# Substitutions in an antibody Fv directed at a Thermotogota acyl carrier protein

The binder, an antibody Fv, covers a mostly helical surface of an acyl carrier protein from Thermotogota, where aliphatic side chains lie among many acidic ones. All structures and binding effects described here are inferred by computation, not observed in experiments.

Target sequence: MTKNEVFGQIKKIIVEKFNLEEEEIKLGSSFVEDLGADSLDLVDLVMALEDEFGIKIEENDTDTLKCIEDVVNFIYEKLGGAADEEDVTEDVDEDSDEKVNADELDE

Starting design: VH: EVKLEESGGGLVQPGGSMKLSCVASGFTFDYAAMNWVRQSPEKGLEWVAEILIGTYSGVTYYAESVKGRFTISSDKSKRSVYLQMNNLRAEDTGIYFCSLRTHGVEYWGQGTLVTVSS VL: QAVVTQESALTTSPGETVTLTCRSSTGAAIKINSVNWVQEKPDHLFTGLIGGTSNRAPGVPARFSGSLIGDKAALTITGAQTDDEAIYFCALIVASYVVFGGGTKLTVL

Predicted complex (target, then binder):
Amino acid sequence: MTKNEVFGQIKKIIVEKFNLEEEEIKLGSSFVEDLGADSLDLVDLVMALEDEFGIKIEENDTDTLKCIEDVVNFIYEKLGGAADEEDVTEDVDEDSDEKVNADELDE
Amino acid sequence: EVKLEESGGGLVQPGGSMKLSCVASGFTFDYAAMNWVRQSPEKGLEWVAEILIGTYSGVTYYAESVKGRFTISSDKSKRSVYLQMNNLRAEDTGIYFCSLRTHGVEYWGQGTLVTVSS
Amino acid sequence: QAVVTQESALTTSPGETVTLTCRSSTGAAIKINSVNWVQEKPDHLFTGLIGGTSNRAPGVPARFSGSLIGDKAALTITGAQTDDEAIYFCALIVASYVVFGGGTKLTVL
């Protein structure tokens, strides 16, 4: 996904979760100072982002995510990092530790 | 039905300490901002402290007037929030309420009176 | 640090529509941040009425509504009743703090 596509999806989440107007939402928009998020709104946002993008956001990371651009960059890197890992695991997966023996199921 | 019940208030001398408790029933303790708010004739309603409950639990915030003296904490197994108050001052006198904000709804307890007087 | 201002007192009559307002010293804060409305009755009985500026809490009568009017948050009581006589506080909710207004004493004659 491009950063613009990530931003578009984040904007939809913010419009839905925070009941805001789309024109209030810019890359530089601060969640607290510009969008008026309270502490629970921030938790809701993190949970919605994890669900939408299939990622995990650690508590340490939340301190660095103060504006929409921070979130866009964070998600873009997470999705790119997953792609890099997939390339590496693709080379390794053919000899994975599969244990395939249905006859060994002692029932 | 969510119910909040404060306890632990009383008379204390300046410089003393006191611990307030708030027990929440009818609430699963999984997603909330829990707060202490105090009321006095001089200042009206004054927010004191907040603690987040749930997945990102343990985040706390304090009013400037109480930072370094008060500590908010929670115990999920007891469905309780606490306010440890140290180095109490006359201006800390008031009725202390526990409140719980979840999903856009705010619930309040009945309050517990704290009197700081020599 | 924002200062939240409310009318000190308002008087209405049963059946009338009355609007209480809540303003911040930084007017943009009211438009941006969530505003909660809380009712106080004797003796120190607090009931949350409105959260998120406009969301009525379960069990709160439909005559109570919250909205934005210009730079102010508003609590409107459509068809006031005598038991609506109370003190009404608004609260500005920010991630790191909460600020209460001074409260409006509503009298219903």

Numbering is sequential along each chain and follows no antibody convention. Binder residues carry the prefix VH or VL, and unprefixed residues belong to the target. Each variant is built on and compared with the reference, the best design up to that point.

## VH I53T + VL I32S

In the starting design, VH I53 has no stable target contact, while VL I32 in CDR-L1 rests against target L35 and G36. The pair is expected to hurt binding and is dropped. No reliable pose emerges. Serine may offer too little nonpolar surface, although the VH substitution could also be responsible.

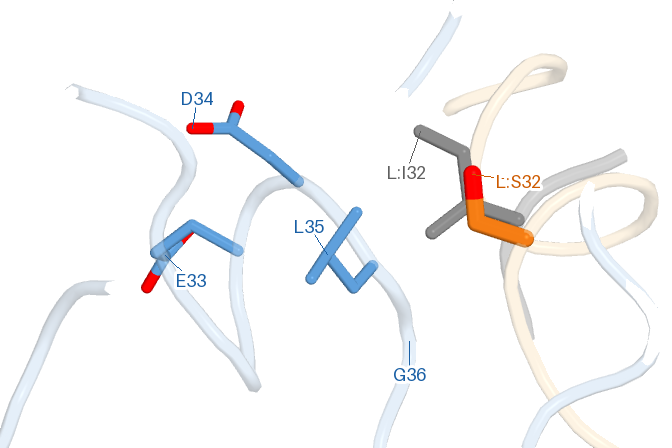
VL I32S near target E33, D34, L35 and G36, with the old side chain in gray, the new one in orange and target residues in blue. These views use one predicted model apiece and draw its polar contacts as dashes; the discussion ignores those that don't recur across predictions.

## VH Y56N + VL S34N

VH Y56 in CDR-H2 lies against target V43, V46 and E59 and hydrogen-bonds to target E50 and the I57 backbone. VL S34 makes no lasting contact. Little change in binding is expected, and the reference stays. VH N56 retains only V43, but VL N34 meets G36, VL K31 forms a salt bridge with E24 and VL N33 hydrogen-bonds to D41. Gains in CDR-L1 may offset the losses.

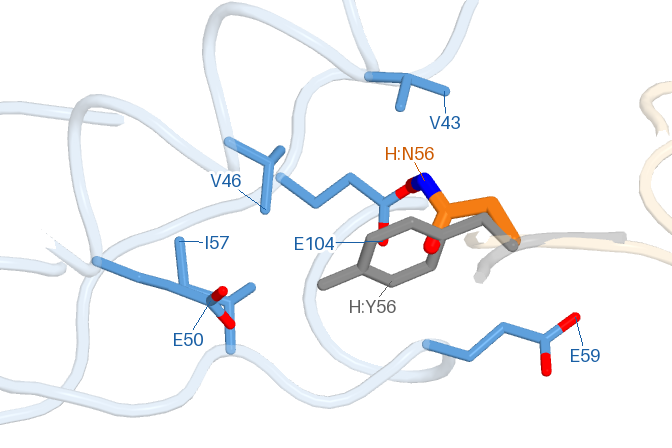
VH Y56N with target V43, V46, E50, I57, E59 and E104.

## VL I32V + VL S34F

These substitutions shorten VL I32, which contacts target L35 and G36, and enlarge VL S34, which has no steady partner. They are expected to hurt greatly and are not kept. The binder cannot be placed with confidence, possibly because phenylalanine crowds the loop.

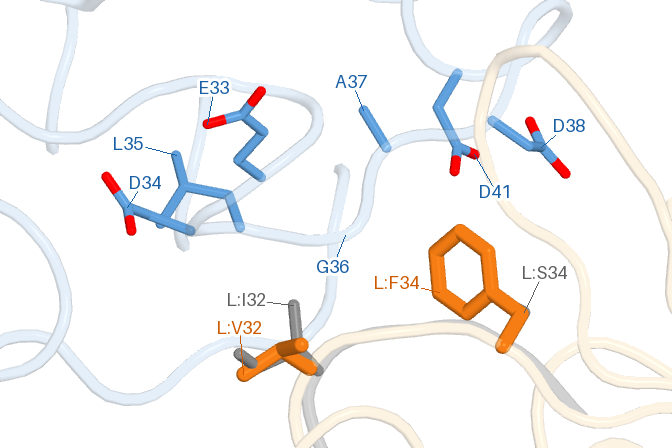
VL I32V + VL S34F laid onto the reference pose, beside target E33 to D38 and D41.

## VH S57L + VH G58D

Neither VH S57 nor VH G58 in CDR-H2 engages the target consistently. This variant is expected to help and becomes the reference. VH L57 takes over target V43, V46 and E59 from VH Y56, and the VH D58 backbone hydrogen-bonds to E59 despite the neighboring like charges. VH Y31 also gains M47, and VH H103 bonds to D44. Leucine plausibly suits the two valines, though its share is not isolated.

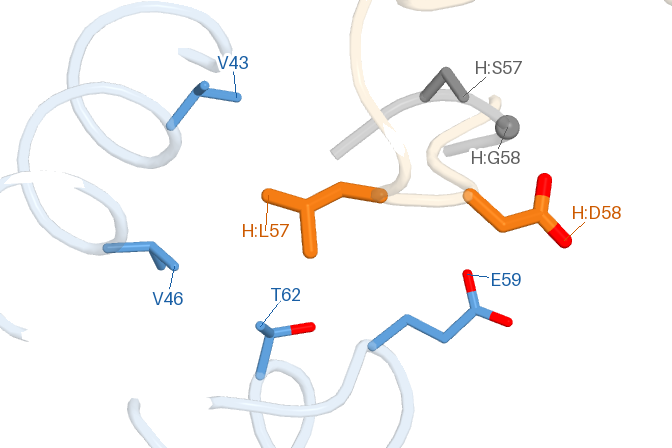
VH S57L + VH G58D with target V43, V46, E59 and T62, the old binder laid onto the new pose.

## VL I32V + VL N33H

VL I32 leans on target L35 and G36, and VL N33 only grazes target V32 and G36. Together the substitutions are expected to help, so both are carried forward. VL V32 merely brushes the target, whereas VL H33 settles against target V32, perhaps because its ring offers a broader face. Valine is evidently tolerated here, which points to VL S34F as the earlier liability.

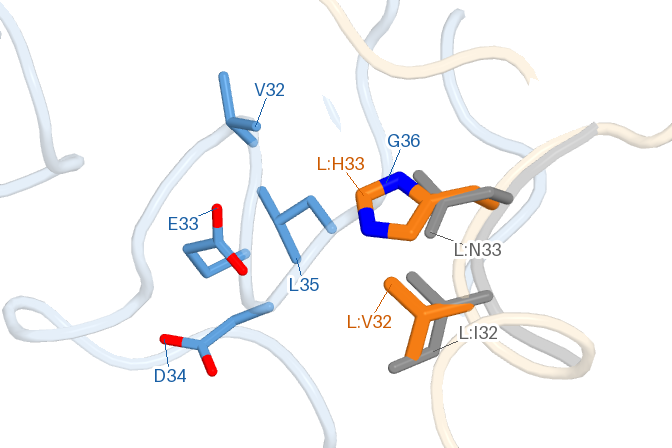
VL I32V + VL N33H beside target V32 to G36.

## VH T102S + VL H33V

VH T102 in CDR-H3 skims target L40, and VL H33 contacts target V32. The variant is expected to hurt severely and is set aside. Its placement is uncertain. Losing the histidine ring may matter, but so may the change in CDR-H3.

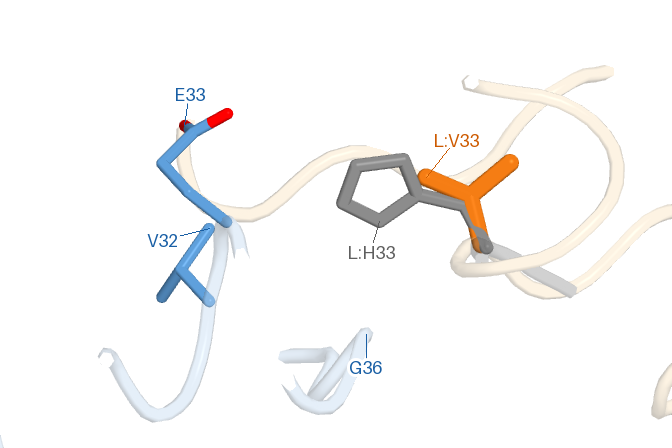
VL H33V laid onto the reference pose, with target V32, E33 and G36.

## VH Y56F + VH R101M

VH Y56 now contacts target E50 and hydrogen-bonds to it and to the I57 backbone. VH R101 in CDR-H3 forms a salt bridge with D38. Replacing both is expected to hurt badly, leaving the reference in place. No dependable pose is found, and neither new side chain can supply those polar interactions. Since VH Y56N lost the same hydrogen bonds at little apparent cost, the arginine may be the greater loss.

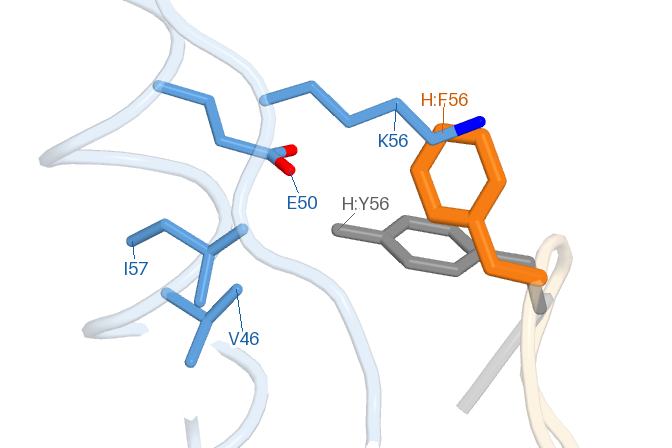
VH Y56F laid onto the reference pose, with target V46, E50, K56 and I57.

## VH L57F + VH T102F

VH L57 covers target V43, V46 and E59, while VH T102 lightly touches L40. Phenylalanine at both sites is expected to hurt substantially and is not retained. The complex has no well-defined arrangement, and either ring could be too bulky.

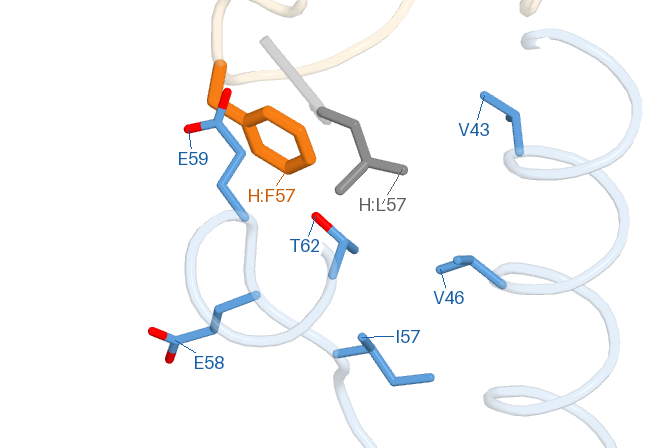
VH L57F laid onto the reference pose, with target V43, V46, I57, E58, E59 and T62.

## VH Y31L + VH Y56R

VH Y31 in CDR-H1 contacts target L40, V43, D44 and M47, with a hydrogen bond to D44. VH Y56 bonds to target E50 and the I57 backbone. The exchange is expected to help, giving a new reference. VH L31 keeps only L40 and V43. VH R56 preserves the backbone bond and forms salt bridges with target E50 and E58, which probably outweigh the nearby positive charge of target K56.

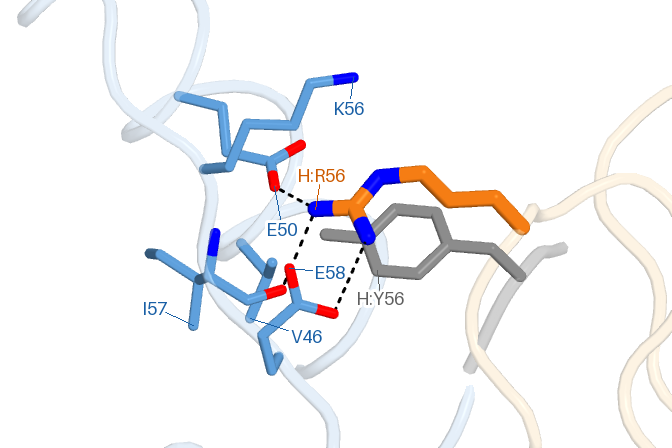
VH Y56R with target V46, E50, K56, I57 and E58.

## VH A33L + VL A95N

VH A33 sits against target L40, and VL A95 in CDR-L3 against target V32 and D38. Enlarging both is expected to hurt considerably, and the alanines stay. The modelled pose is unreliable, perhaps because these close contacts leave little room.

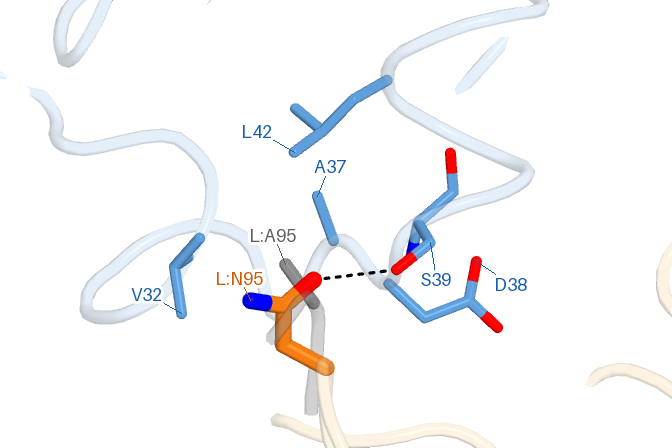
VL A95N with target V32, A37, D38, S39 and L42.

## VH E50K + VH L57W

VH E50 in CDR-H2 hydrogen-bonds to target S39, and VH L57 contacts V43, V46 and E59. The pair is expected to hurt greatly and is discarded. VH K50 still bonds to S39, but VH W57 leaves the valines for I57, E58, E59 and T62. The salt bridge to E58, the backbone bond to E59 and the VH A33 contact with L40 disappear, suggesting that the indole displaces its neighbors.

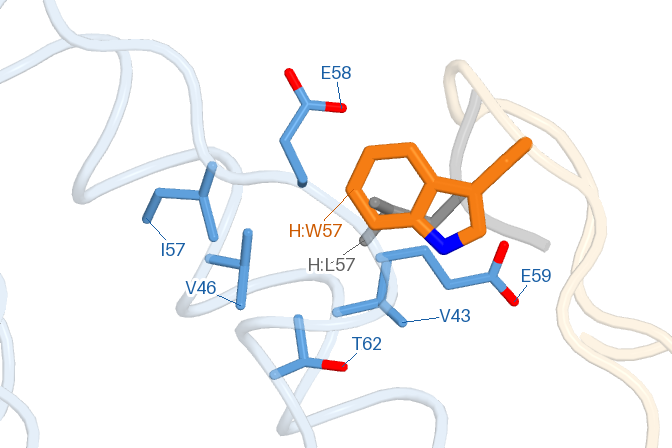
VH L57W with target V43, V46, I57, E58, E59 and T62.

## VH A33V + VH R101Y

VH A33 contacts target L40, and in this reference VH R101 hydrogen-bonds to S39. This combination is expected to hurt heavily, so the reference stands. The binder adopts a different pose, with VH V33 on S39 and L40, and VH Y101 on L40 and hydrogen-bonded to D44. The new contacts apparently fail to make up for the original arrangement.

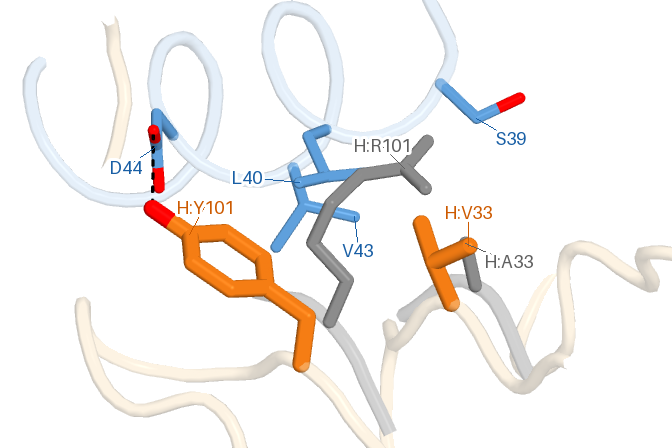
VH A33V + VH R101Y with target S39, L40, V43 and D44, the old binder laid onto the new pose.

## VH T55D + VH R56N

VH T55 grazes target V43, while VH R56 pairs with target E50 and E58 and bonds to the I57 backbone. These substitutions are expected to hurt and are not adopted. Neither new residue holds a contact, and VH L57 and VH D58 lose their hold on E59. Removing a positive charge and adding a negative one probably suits this acidic surface poorly.

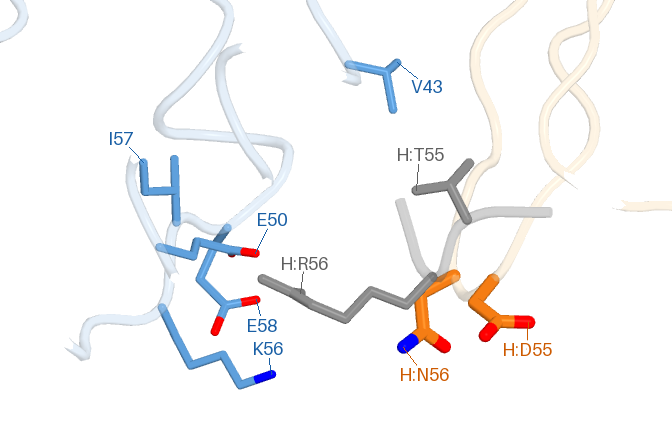
VH T55D + VH R56N with target V43, E50, K56, I57 and E58.

## VH E50Y + VH T102V

VH E50 hydrogen-bonds to target S39, and VH T102 sits at the fringe of L40. The variant is expected to hurt sharply and goes no further. Without a trustworthy pose the cause is unclear, although tyrosine may not fit beside S39.

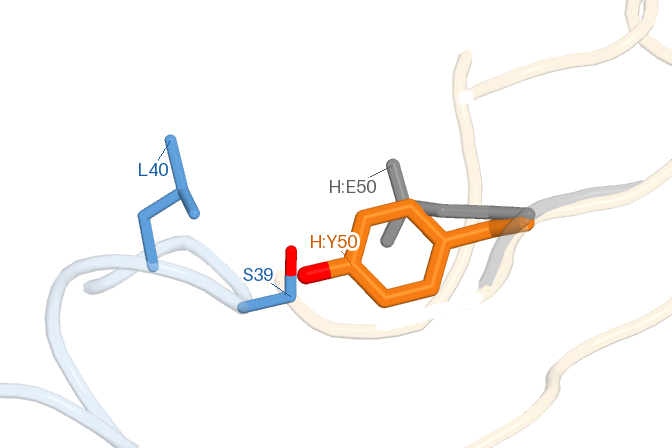
VH E50Y laid onto the reference pose, with target S39 and L40.

## VH E50L + VL A95F

Here the S39 partner VH E50 changes along with VL A95, which contacts target V32 and D38. Binding is expected to be hurt severely, and neither substitution is kept. The pose shifts: VH L50 has no stable partner, and VL F95 reaches L42, V43, V46 and T62. The ring may find this nonpolar surface only by moving the binder off its original contacts.

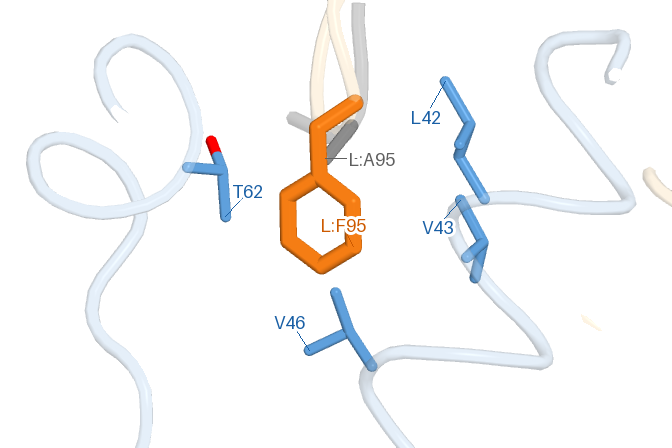
VL A95F with target L42, V43, V46 and T62, the old binder laid onto the new pose.

## VH R56L + VH T102A

VH R56 bridges target E50 and E58 and bonds to the I57 backbone, while VH T102 brushes L40. The pair is expected to hurt, and the reference remains. VH L56 only skims E59, VH A102 has no steady contact, and VH R101 loses its bond to S39. As with asparagine, the missing salt bridges are a likely cause.

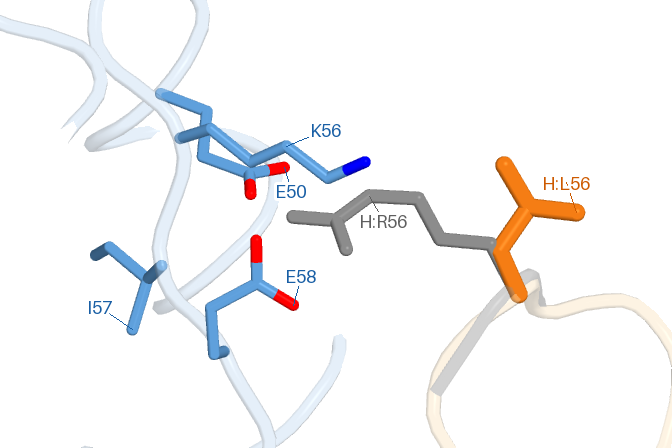
VH R56L with target E50, K56, I57 and E58.

## VH D58F + VL V94N

VH D58 lies against the like-charged target E59 and bonds to it through its backbone. VL V94 lightly touches target V32, A37 and D38. The variant is expected to make little difference and is not carried forward. VH F58 keeps the contact and the bond, while VL N94 remains peripheral. A backbone interaction would explain the tolerance for such different side chains.

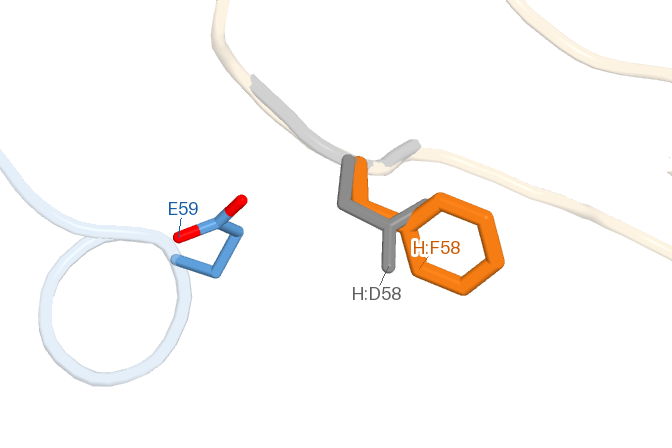
VH D58F beside target E59.

## VH A33P + VH L57Y

VH A33 rests on target L40, and VH L57 on V43, V46 and E59. Changing both is expected to hurt greatly, so the reference is retained. VH P33 only grazes S39 and L40, and VH Y57 leaves the valines for E58 and E59. VH L31 loses L40, and the backbone bond to E59 breaks. An aromatic ring again appears a poor substitute for leucine, though proline may contribute.

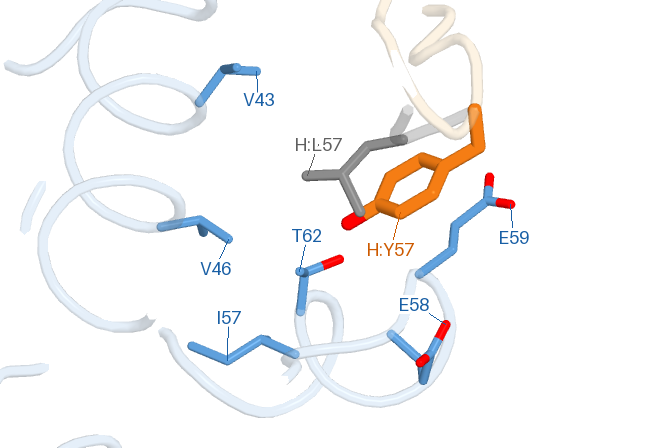
VH L57Y with target V43, V46, I57, E58, E59 and T62.

## The final design and what the target favors

The best design combines VH Y31L + VH Y56R + VH S57L + VH G58D + VL I32V + VL N33H. It is predicted to bind far better than the starting design, with moderate confidence in the modelled interface.

Final design: VH: EVKLEESGGGLVQPGGSMKLSCVASGFTFDLAAMNWVRQSPEKGLEWVAEILIGTRLDVTYYAESVKGRFTISSDKSKRSVYLQMNNLRAEDTGIYFCSLRTHGVEYWGQGTLVTVSS VL: QAVVTQESALTTSPGETVTLTCRSSTGAAIKVHSVNWVQEKPDHLFTGLIGGTSNRAPGVPARFSGSLIGDKAALTITGAQTDDEAIYFCALIVASYVVFGGGTKLTVL

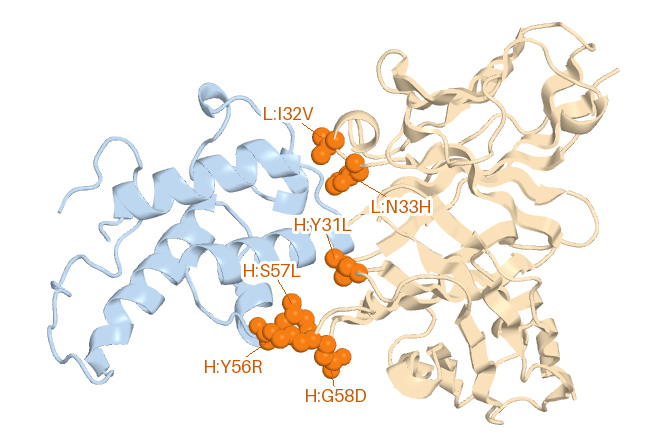
The final complex, with the target in pale blue, the binder in pale orange and side chains that differ from the start as orange spheres.

Because substitutions come in pairs, preferences at single positions remain inferences. The predictions favor aliphatic cover for target L40, V43 and V46, supplied by VH L31, VH A33, VH L52 and VH L57. They favor arginine at VH 56 facing target E50 and E58, and retention of VH E50 and VH R101 as polar partners for S39. On the light chain, VL H33 meets target V32, VL I93 meets D38, and the small VL A95 contacts both. VH 58 appears permissive, probably because it bonds to E59 through its backbone.

The predictions disfavor aromatic rings at VH 57 and VL 34, larger residues at VH 33 and VL 95, and neutral replacements for VH R56. Every variant that alters VH E50, VH R101 or VH T102 also fares worse, although the slight contact of VH T102 does not explain its apparent sensitivity.